# A nanobody against a Ligilactobacillus DUF771 protein

The target is a DUF771 domain-containing protein from Ligilactobacillus, possibly a single domain of it.

Target sequence: MSPIEITVDQKYVENLVNSRIDDLLNQDLLGITWSLDEFRKKCCGNKSRAWVALYIFSRFNDEITGPDGWLIRANARGQQNIIFAKAAKEWMEENRQRIDWRAKLPR

Starting nanobody, numbered sequentially along the chain: QVQLVETGGGLVQPGGSLKLSCAASGSISGFSLMGWYRQAPGKQRELVATMVENEIVDSEDSVKGRFTISRDNAKNTVYLQMNSLKPEDTAVYYCNAVDPYTPGSNYWGQGTQVTVSS

The two are predicted to dock like this:
């Protein structure tokens, strides 16, 4: 009985490893929530809290706060914003061209 | 055509209180940021406090604990409760509002004078 030879396609293995790395990187955000300060630093180039709340949260309110949205806004004094990190990062990657990054706040 | 009208300014003794109101009128399609600025004679206009929706998003350190910004979205009105007033709070107080859907939508009221002197 001849032994069985198994040849590993190096390109196939590389694709599997790369796919697993991508999964692990995305899994780092599973179940993680961000505050507004974390979100603006991670996704918004450290734009101020006022800037992000106005030109991202209010500008896109209906699509980001709905049942499938990633934002629960602070709704009363002392409440905090809750941002679902994975969905927020994905939305930002898909939608950054819709954001007016040159918009100004009042002085 | 948005117009902002400030009321509630006046002359008050040190340690006193005032409540400013700013009512926004006209057509507003996504009005989110409302706030208060002030300008003392010979000085640049400075932020006092701003809200986006129901969240206070910025406030000047020198007024924290003494001034409280609030808003009534049904009346499209923002308020500034000013307590423990000091002579250095003397300024013209301006209401400001921004609509993120309209480029250049940076609206200012005419201002209301607050004077704190004995």
């Amino acid at each position: 009985m001849s032994p069985i030879e198994i040849t590993v396609d190096q390109k196939y293995v590389e694709n599997l490893v790369n796919s697993r790395i991508d999964d692990l990187l995305n899994q780092d955000l599973l179940g993680i929530t961000w505050s507004l300060d974390e979100f603006r630093k991670k996704c918004c180039g450290n734009k101020s809290r006022a800037w992000v709340a106005l030109y991202i949260f209010s500008r896109f309110n209906d699509e980001i706060t709905g049942p499938d949205g990633w934002l629960i806004r602070a709704n009363a004094r002392g409440q905090q914003n809750i941002i679902f990190a994975k969905a927020a990062k994905e939305w930002m990657e898909e939608n950054r061209q819709r954001i007016d990054w040159r918009a100004k706040l009042p002085r | 055509q948005v117009q902002l009208v400030e009321t509630g300014g006046g002359l008050v003794q040190p340690g006193g209180s005032l409540k400013l109101s700013c009512a926004a009128s006209g057509s507003i399609s996504g009005f989110s940021l409302m706030g208060w600025y002030r300008q003392a004679p010979g000085k640049q206009r400075e932020l006092v406090a701003t809200m986006v929706e129901n969240e206070i998003v910025d406030s000047e350190d020198s007024v924290k604990g003494r001034f409280t910004i609030s808003r009534d979205n049904a009346k499209n009105t923002v308020y500034l409760q000013m307590n423990s007033l000091k002579p250095e709070d003397t300024a013209v107080y301006y209401c400001n509002a921004v609509d993120p859907y309209t480029p250049g939508s940076n609206y200012w009221g005419q201002g209301t004078q607050v004077t704190v002197s004995s």

All structures and all changes in binding described here are computed predictions, and none has been confirmed by measurement.

## The CDR2 and CDR3 loops

Problem: How does the starting nanobody fare with E55->M + P100->I, in CDR2 and CDR3 respectively?

Solution: The variant ranks far lower. Originally, the binder's E55 forms a salt bridge with target R49, hydrogen-bonds to N81 and rests against A74, while its P100 lies against target L54, Y55, S58 and R59. Methionine has no charge, and isoleucine lacks proline's backbone restraint. The variant cannot be placed reliably, so neither mutation can be singled out.

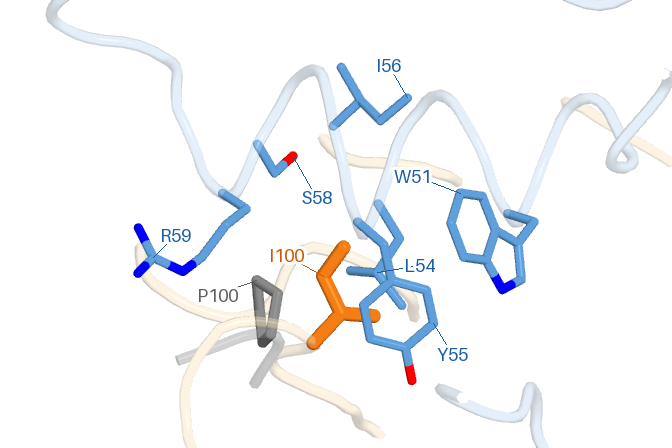
P100->I near target L54, Y55, S58 and R59, overlaid on the earlier pose, with the old side chain gray, the new one orange and target residues blue. In every panel, a dashed line is a polar contact in that particular model; only those that persist from model to model count as bonds in the text.

Problem: What about E55->D + P100->T at the same positions?

Solution: The calculation strongly disfavors this pair too, again without a dependable binding mode. Aspartate keeps the negative charge but may be too short to reach target R49 and N81. Replacing the proline could equally be responsible. The starting design remains the running best.

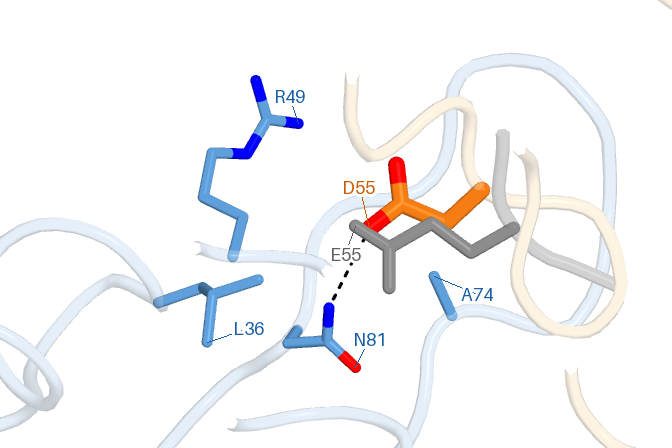
E55->D beside target R49, A74 and N81.

Problem: What follows from V57->F in CDR2 + Y101->K in CDR3?

Solution: This variant ranks higher and becomes the running best, so both mutations carry forward. The binder's V57 reached only target A50, whereas phenylalanine covers R49, A50 and A53. Small alanines and the hydrocarbon stem of an arginine plausibly make a good bed for a flat ring.

The binder's K101 stays against target R59 but gives up tyrosine's hydrogen bond to its backbone. Binder L33 also gains contact with target P106, while N106 draws away from it. The ring is the likelier source of the gain, though it is not tested alone.

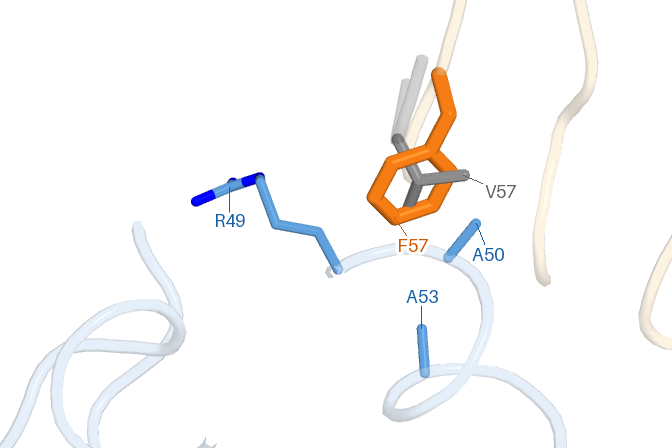
V57->F with target R49, A50 and A53.

Problem: How does S32->L in CDR1 combine with E55->Y + F57->Y in CDR2?

Solution: The result falls far below the running best. Tyrosine at binder position 55 loses the salt bridge to target R49 and the hydrogen bond to N81. Tyrosine at 57 keeps only target A50, and the binder's new L32 finds no lasting partner. Binder R45 also loses its hydrogen bond to the backbone of target R107. Weakened CDR2 contacts probably matter, but the mutations cannot be separated.

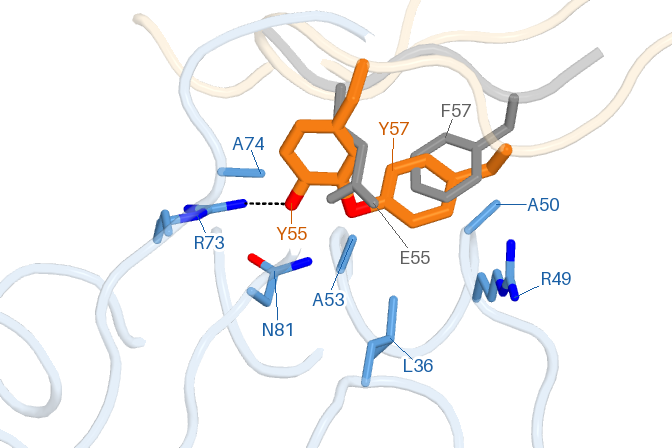
E55->Y + F57->Y near target R49, A50, A53 and N81.

## CDR3 and the CDR2 turn

Problem: What happens when CDR3 takes V98->Y + D99->N + K101->S?

Solution: The ranking is about the same, and the running best stands. The binder's Y98 keeps valine's contacts with target L54 and P106 and adds a hydrogen bond to target Y55. However, binder S101 lets go of target R59, and P100 withdraws from S58 and R59. Position 99 stays off the target. Gains and losses may cancel.

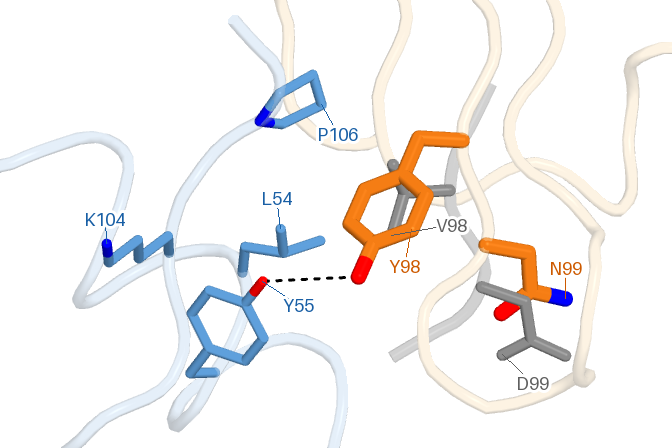
V98->Y + D99->N near target L54, Y55 and P106.

Problem: And if the mutations are N54->G in CDR2 + V98->Y?

Solution: This pairing is heavily disfavored. Glycine removes the binder side chain that lay against target N75. Here the binder's Y98 holds only target L54, with no hydrogen bond to Y55, and binder Y37 and N96 lose their packing against target P106. The same tyrosine thus seems to sit differently depending on its accompanying mutations.

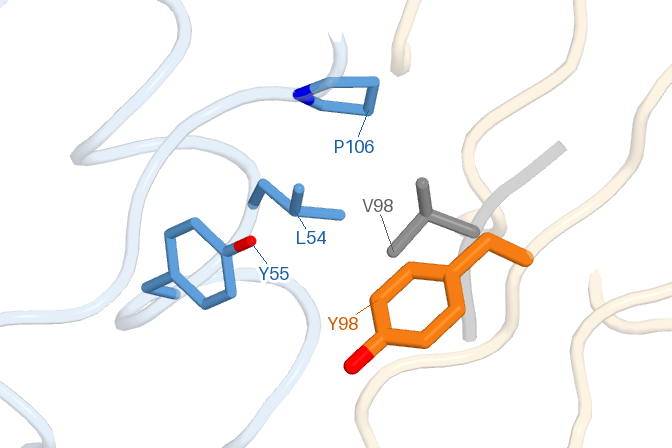
V98->Y with target L54, Y55 and P106.

Problem: Where does E53->S + N54->G + K101->Y land?

Solution: It ranks level with the running best and is not kept. The binder's E53 hydrogen-bonded to target S58 and lay against R73, while serine bonds to N75 instead. Binder G54 only skims the target's loop. The restored Y101 rests on target R59 and bonds to the backbone of S58, and binder F31 gains contact with S58 and N61. These additions may offset the losses, and N54->G alone cannot explain the previous drop.

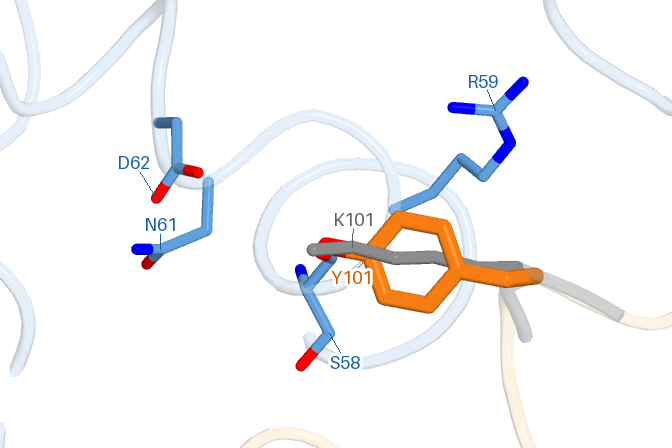
K101->Y near target S58, R59 and N61.

## CDR1 and the neighboring loops

Problem: What is the effect of L33->I + F57->N + V98->I, one in each CDR?

Solution: The variant drops far down the ranking and has no trustworthy pose. In the running best, binder L33 and V98 both press against target L54 and P106. Isoleucine keeps their nonpolar character but changes their shape, while asparagine replaces the ring over target R49, A50 and A53 with a small polar group. Any of these could spoil the fit.

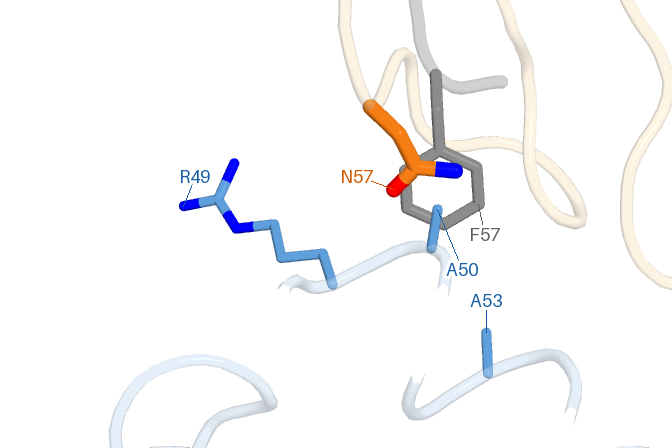
F57->N beside target R49, A50 and A53.

Problem: How does the calculation treat G30->R + E53->D + T102->I?

Solution: It shows no real preference, and the running best stays. Binder positions 30 and 102 have no stable target contact before or after. Aspartate at binder position 53 forms a salt bridge with target R73 but lacks glutamate's hydrogen bond to S58. Binder F31 again reaches target S58 and N61, so these added contacts do not guarantee a higher rank.

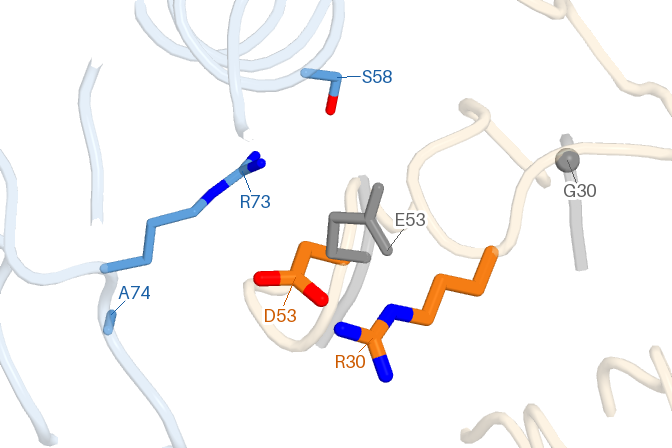
E53->D + G30->R, with target S58, R73 and A74.

Problem: What comes of V52->F in CDR2 with P100->Y + N106->S in CDR3?

Solution: The combination is strongly disfavored, and its placement is uncertain. The binder's V52 normally nestles against target A53 and L54, and its P100 also lies against L54. Large rings at both positions may crowd this helix. Binder N106 only grazed target P106, making its replacement a less likely cause.

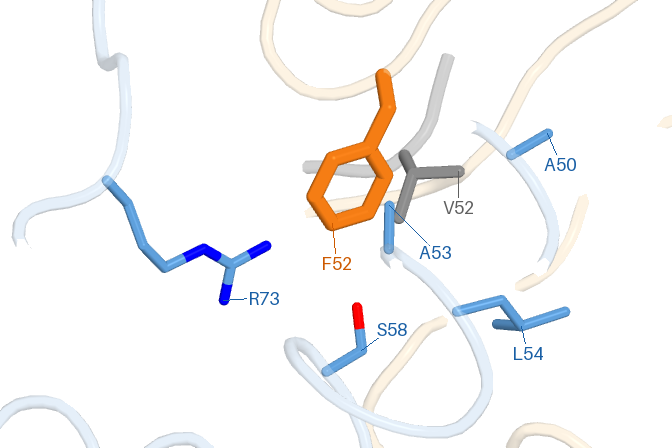
V52->F near target A50, A53 and L54.

Problem: How do the flexible side chains of V52->K + P100->M compare?

Solution: They also rank far lower, with no reliable pose. Lysine brings a charge to the binder position facing nonpolar target A53 and L54, and methionine frees a backbone that proline constrained. Both are plausible costs, but their shares are unknown.

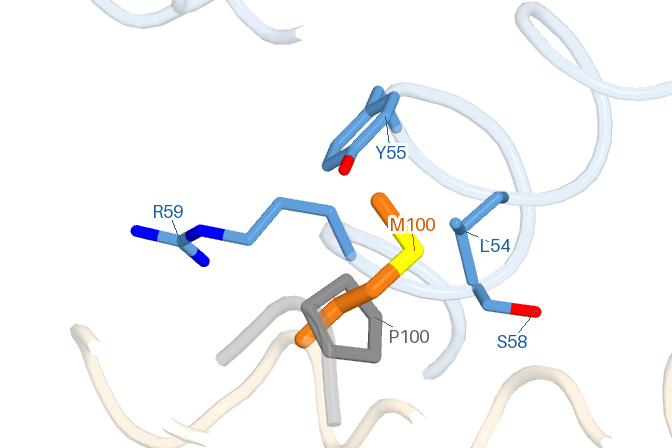
P100->M overlaid on the earlier pose, near target L54, Y55, S58 and R59.

## Around the target's S58, R59 and R73

Problem: What does E53->N + V98->F + K101->Y do?

Solution: It ranks lower than the running best. Neutral asparagine at binder position 53 only brushes target S58, R73 and N75. Binder F98 keeps target L54 and P106 but has no hydroxyl to offer target Y55, and Y101 keeps R59. As with tyrosine at 98 earlier, binder P100 leaves target S58 and R59, this time with no new hydrogen bond that might compensate.

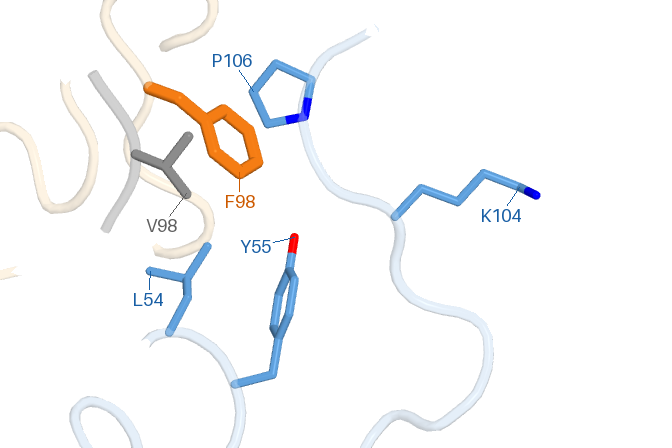
V98->F with target L54, Y55 and P106.

Problem: How does E53->D + K101->S fare?

Solution: The ranking is essentially unchanged, and neither mutation is kept. The binder's D53 retains the hydrogen bond to target S58 and adds a salt bridge with R73, while S101 hardly reaches target R59. Either the effects balance or both are small.

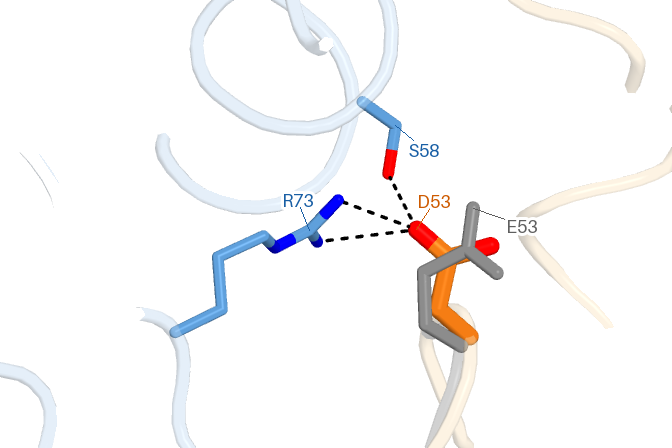
E53->D with target S58 and R73.

Problem: What results from F57->R + K101->I + N106->S?

Solution: The calculation places it far below the running best. Arginine at binder position 57 keeps only target A50 and may be repelled by nearby R49. Binder I101 scarcely meets target R59, and S106 has no lasting contact. The nanobody shifts, with CDR1 gaining bonds to target A53 and S58, while binder L33 leaves target L54 and Y37 leaves P106. The new bonds apparently cannot make up for the lost packing.

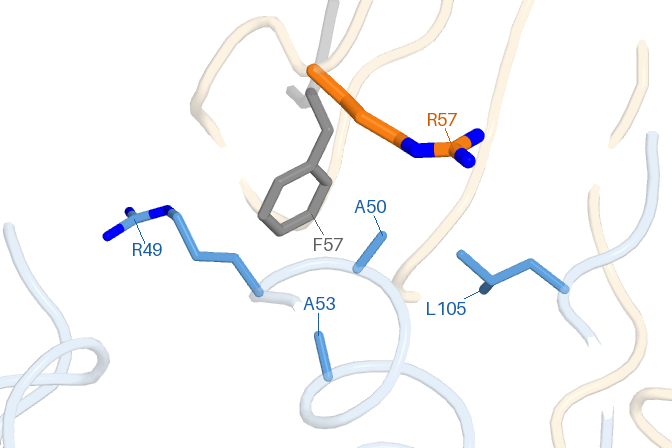
F57->R near target R49, A50 and A53.

Problem: What about E53->D + G104->N, the latter in CDR3?

Solution: The variant is neither favored nor disfavored, so the running best holds. Binder position 104 stays clear of the target, and D53 again engages target S58 and R73. This is the cleanest view of the aspartate, and it suggests that the salt bridge adds little by itself.

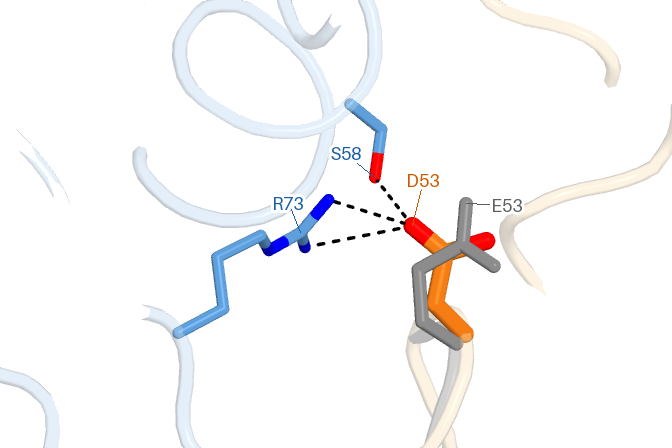
E53->D beside target S58 and R73.

Problem: How does E53->R + N54->D + P100->I rank?

Solution: It comes out lower. The binder's R53 hydrogen-bonds to target N61 but puts a positive charge close to R73, a likely penalty. Binder D54 keeps target N75, and I100 keeps all of proline's partners, although neighboring K101 loses target R59. Isoleucine can therefore fit at position 100, so it need not have caused the first variant's fall alone.

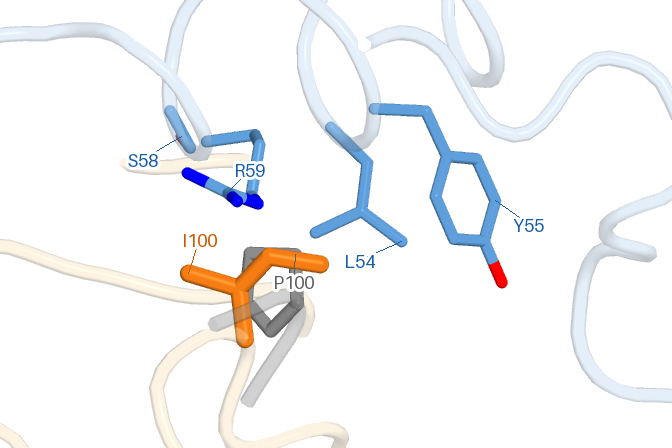
P100->I with target L54, Y55, S58 and R59.

## Around the target's A50, L54 and P106

Problem: What happens with L33->E in CDR1 + F57->L in CDR2?

Solution: The pair is sharply disfavored and finds no convincing pose. Glutamate puts a charge where binder L33 lay against target L54 and P106, and these nonpolar residues offer it no partner. Leucine at binder position 57 also replaces the flat ring with a smaller, branched group. Both may contribute.

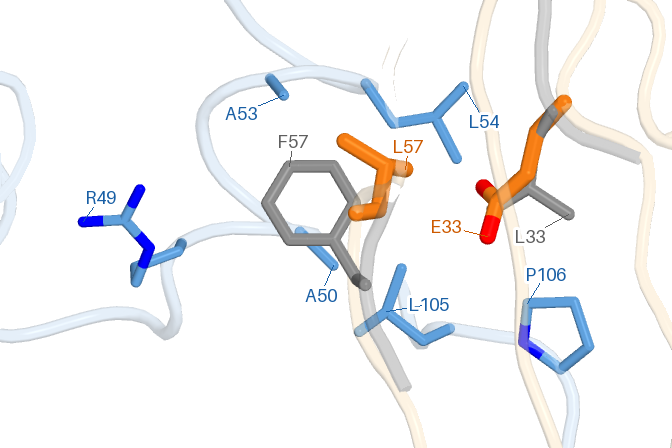
F57->L + L33->E overlaid on the earlier pose, near target R49, A50, A53, L54 and P106.

Problem: How does E53->D + V98->Y + D99->N perform?

Solution: The calculation favors it, and it becomes the running best with all three mutations retained. The binder's D53 bonds to target S58 and pairs with R73. Its Y98 lies against target L54 and P106 while hydrogen-bonding to Y55, and S32 gains a bond to target S58. Binder N99 remains off the target.

In exchange, binder E55 loses its salt bridge to target R49, and P100 leaves S58 and R59. E53->D made no clear difference in earlier variants, nor did V98->Y + D99->N alongside K101->S, so the gain seems to belong to the combination.

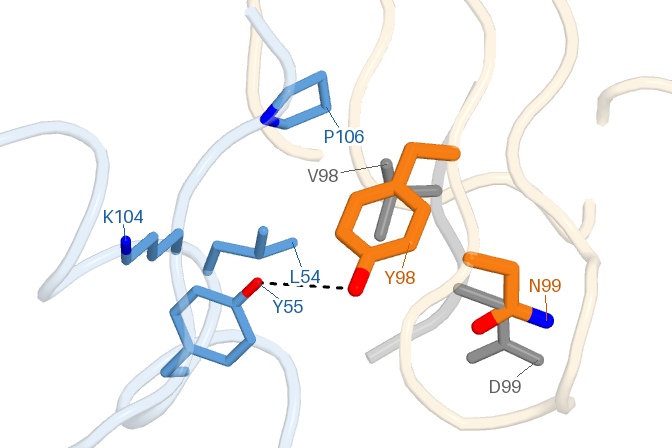
V98->Y + D99->N with target L54, Y55 and P106.

Problem: What does V52->L + F57->L do to this running best?

Solution: It ranks far lower. Both leucines keep their predecessors' target partners, and the binder even gains hydrogen bonds involving target R49, A50 and N75. Yet binder L33 loses target L54, and binder S32 and D53 lose their bonds to target S58. The local contacts do not explain the drop, though altered side-chain shapes may displace the neighboring loops.

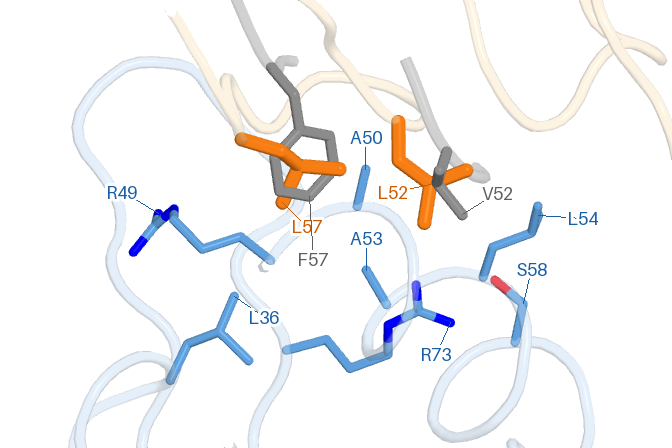
F57->L + V52->L near target R49, A50, A53 and L54.

## The overall interface

The best design carries E53->D + V57->F + V98->Y + D99->N + Y101->K. It ranks far higher than the start, and its interface is predicted with confidence.

Final sequence: QVQLVETGGGLVQPGGSLKLSCAASGSISGFSLMGWYRQAPGKQRELVATMVDNEIFDSEDSVKGRFTISRDNAKNTVYLQMNSLKPEDTAVYYCNAYNPKTPGSNYWGQGTQVTVSS

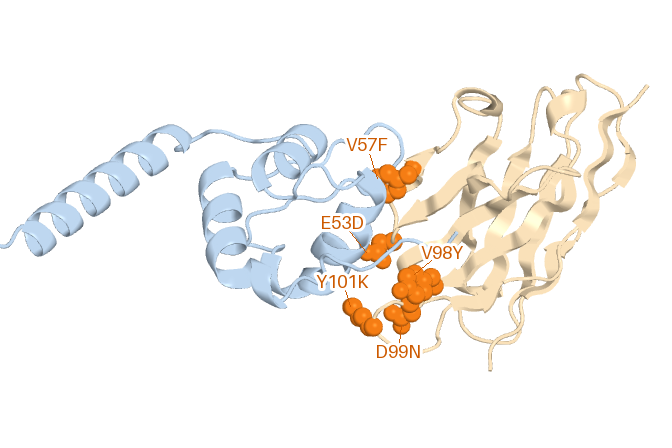
The whole final complex, with the target pale blue, the binder pale orange and side chains that differ from the start as orange spheres.

The predictions favor a close nonpolar fit around the target's L54 and P106. Binder L33 and Y98 touch both, with the tyrosine also bonding to target Y55. Compact V52 and P100 flank target L54, and F57 covers target R49, A50 and A53. Binder Y37, R45, N96 and W108 hold the target's tail at P106 and R107.

Around this core, the calculation favors polar partners: binder D53 for target R73 and S58, S32 for S58, E55 for N81, and N54 for N75. Binder position 101, beside target R59, is more forgiving, and positions 30, 99, 102 and 104 make no steady contact.

The predictions argue against charges at binder positions 33 and 52, a positive charge facing target R49 or R73, and larger side chains at 52. Every variant that replaces binder L33, V52, E55, F57 or P100 ranks lower, although these mutations always come with others, so their individual weights remain uncertain.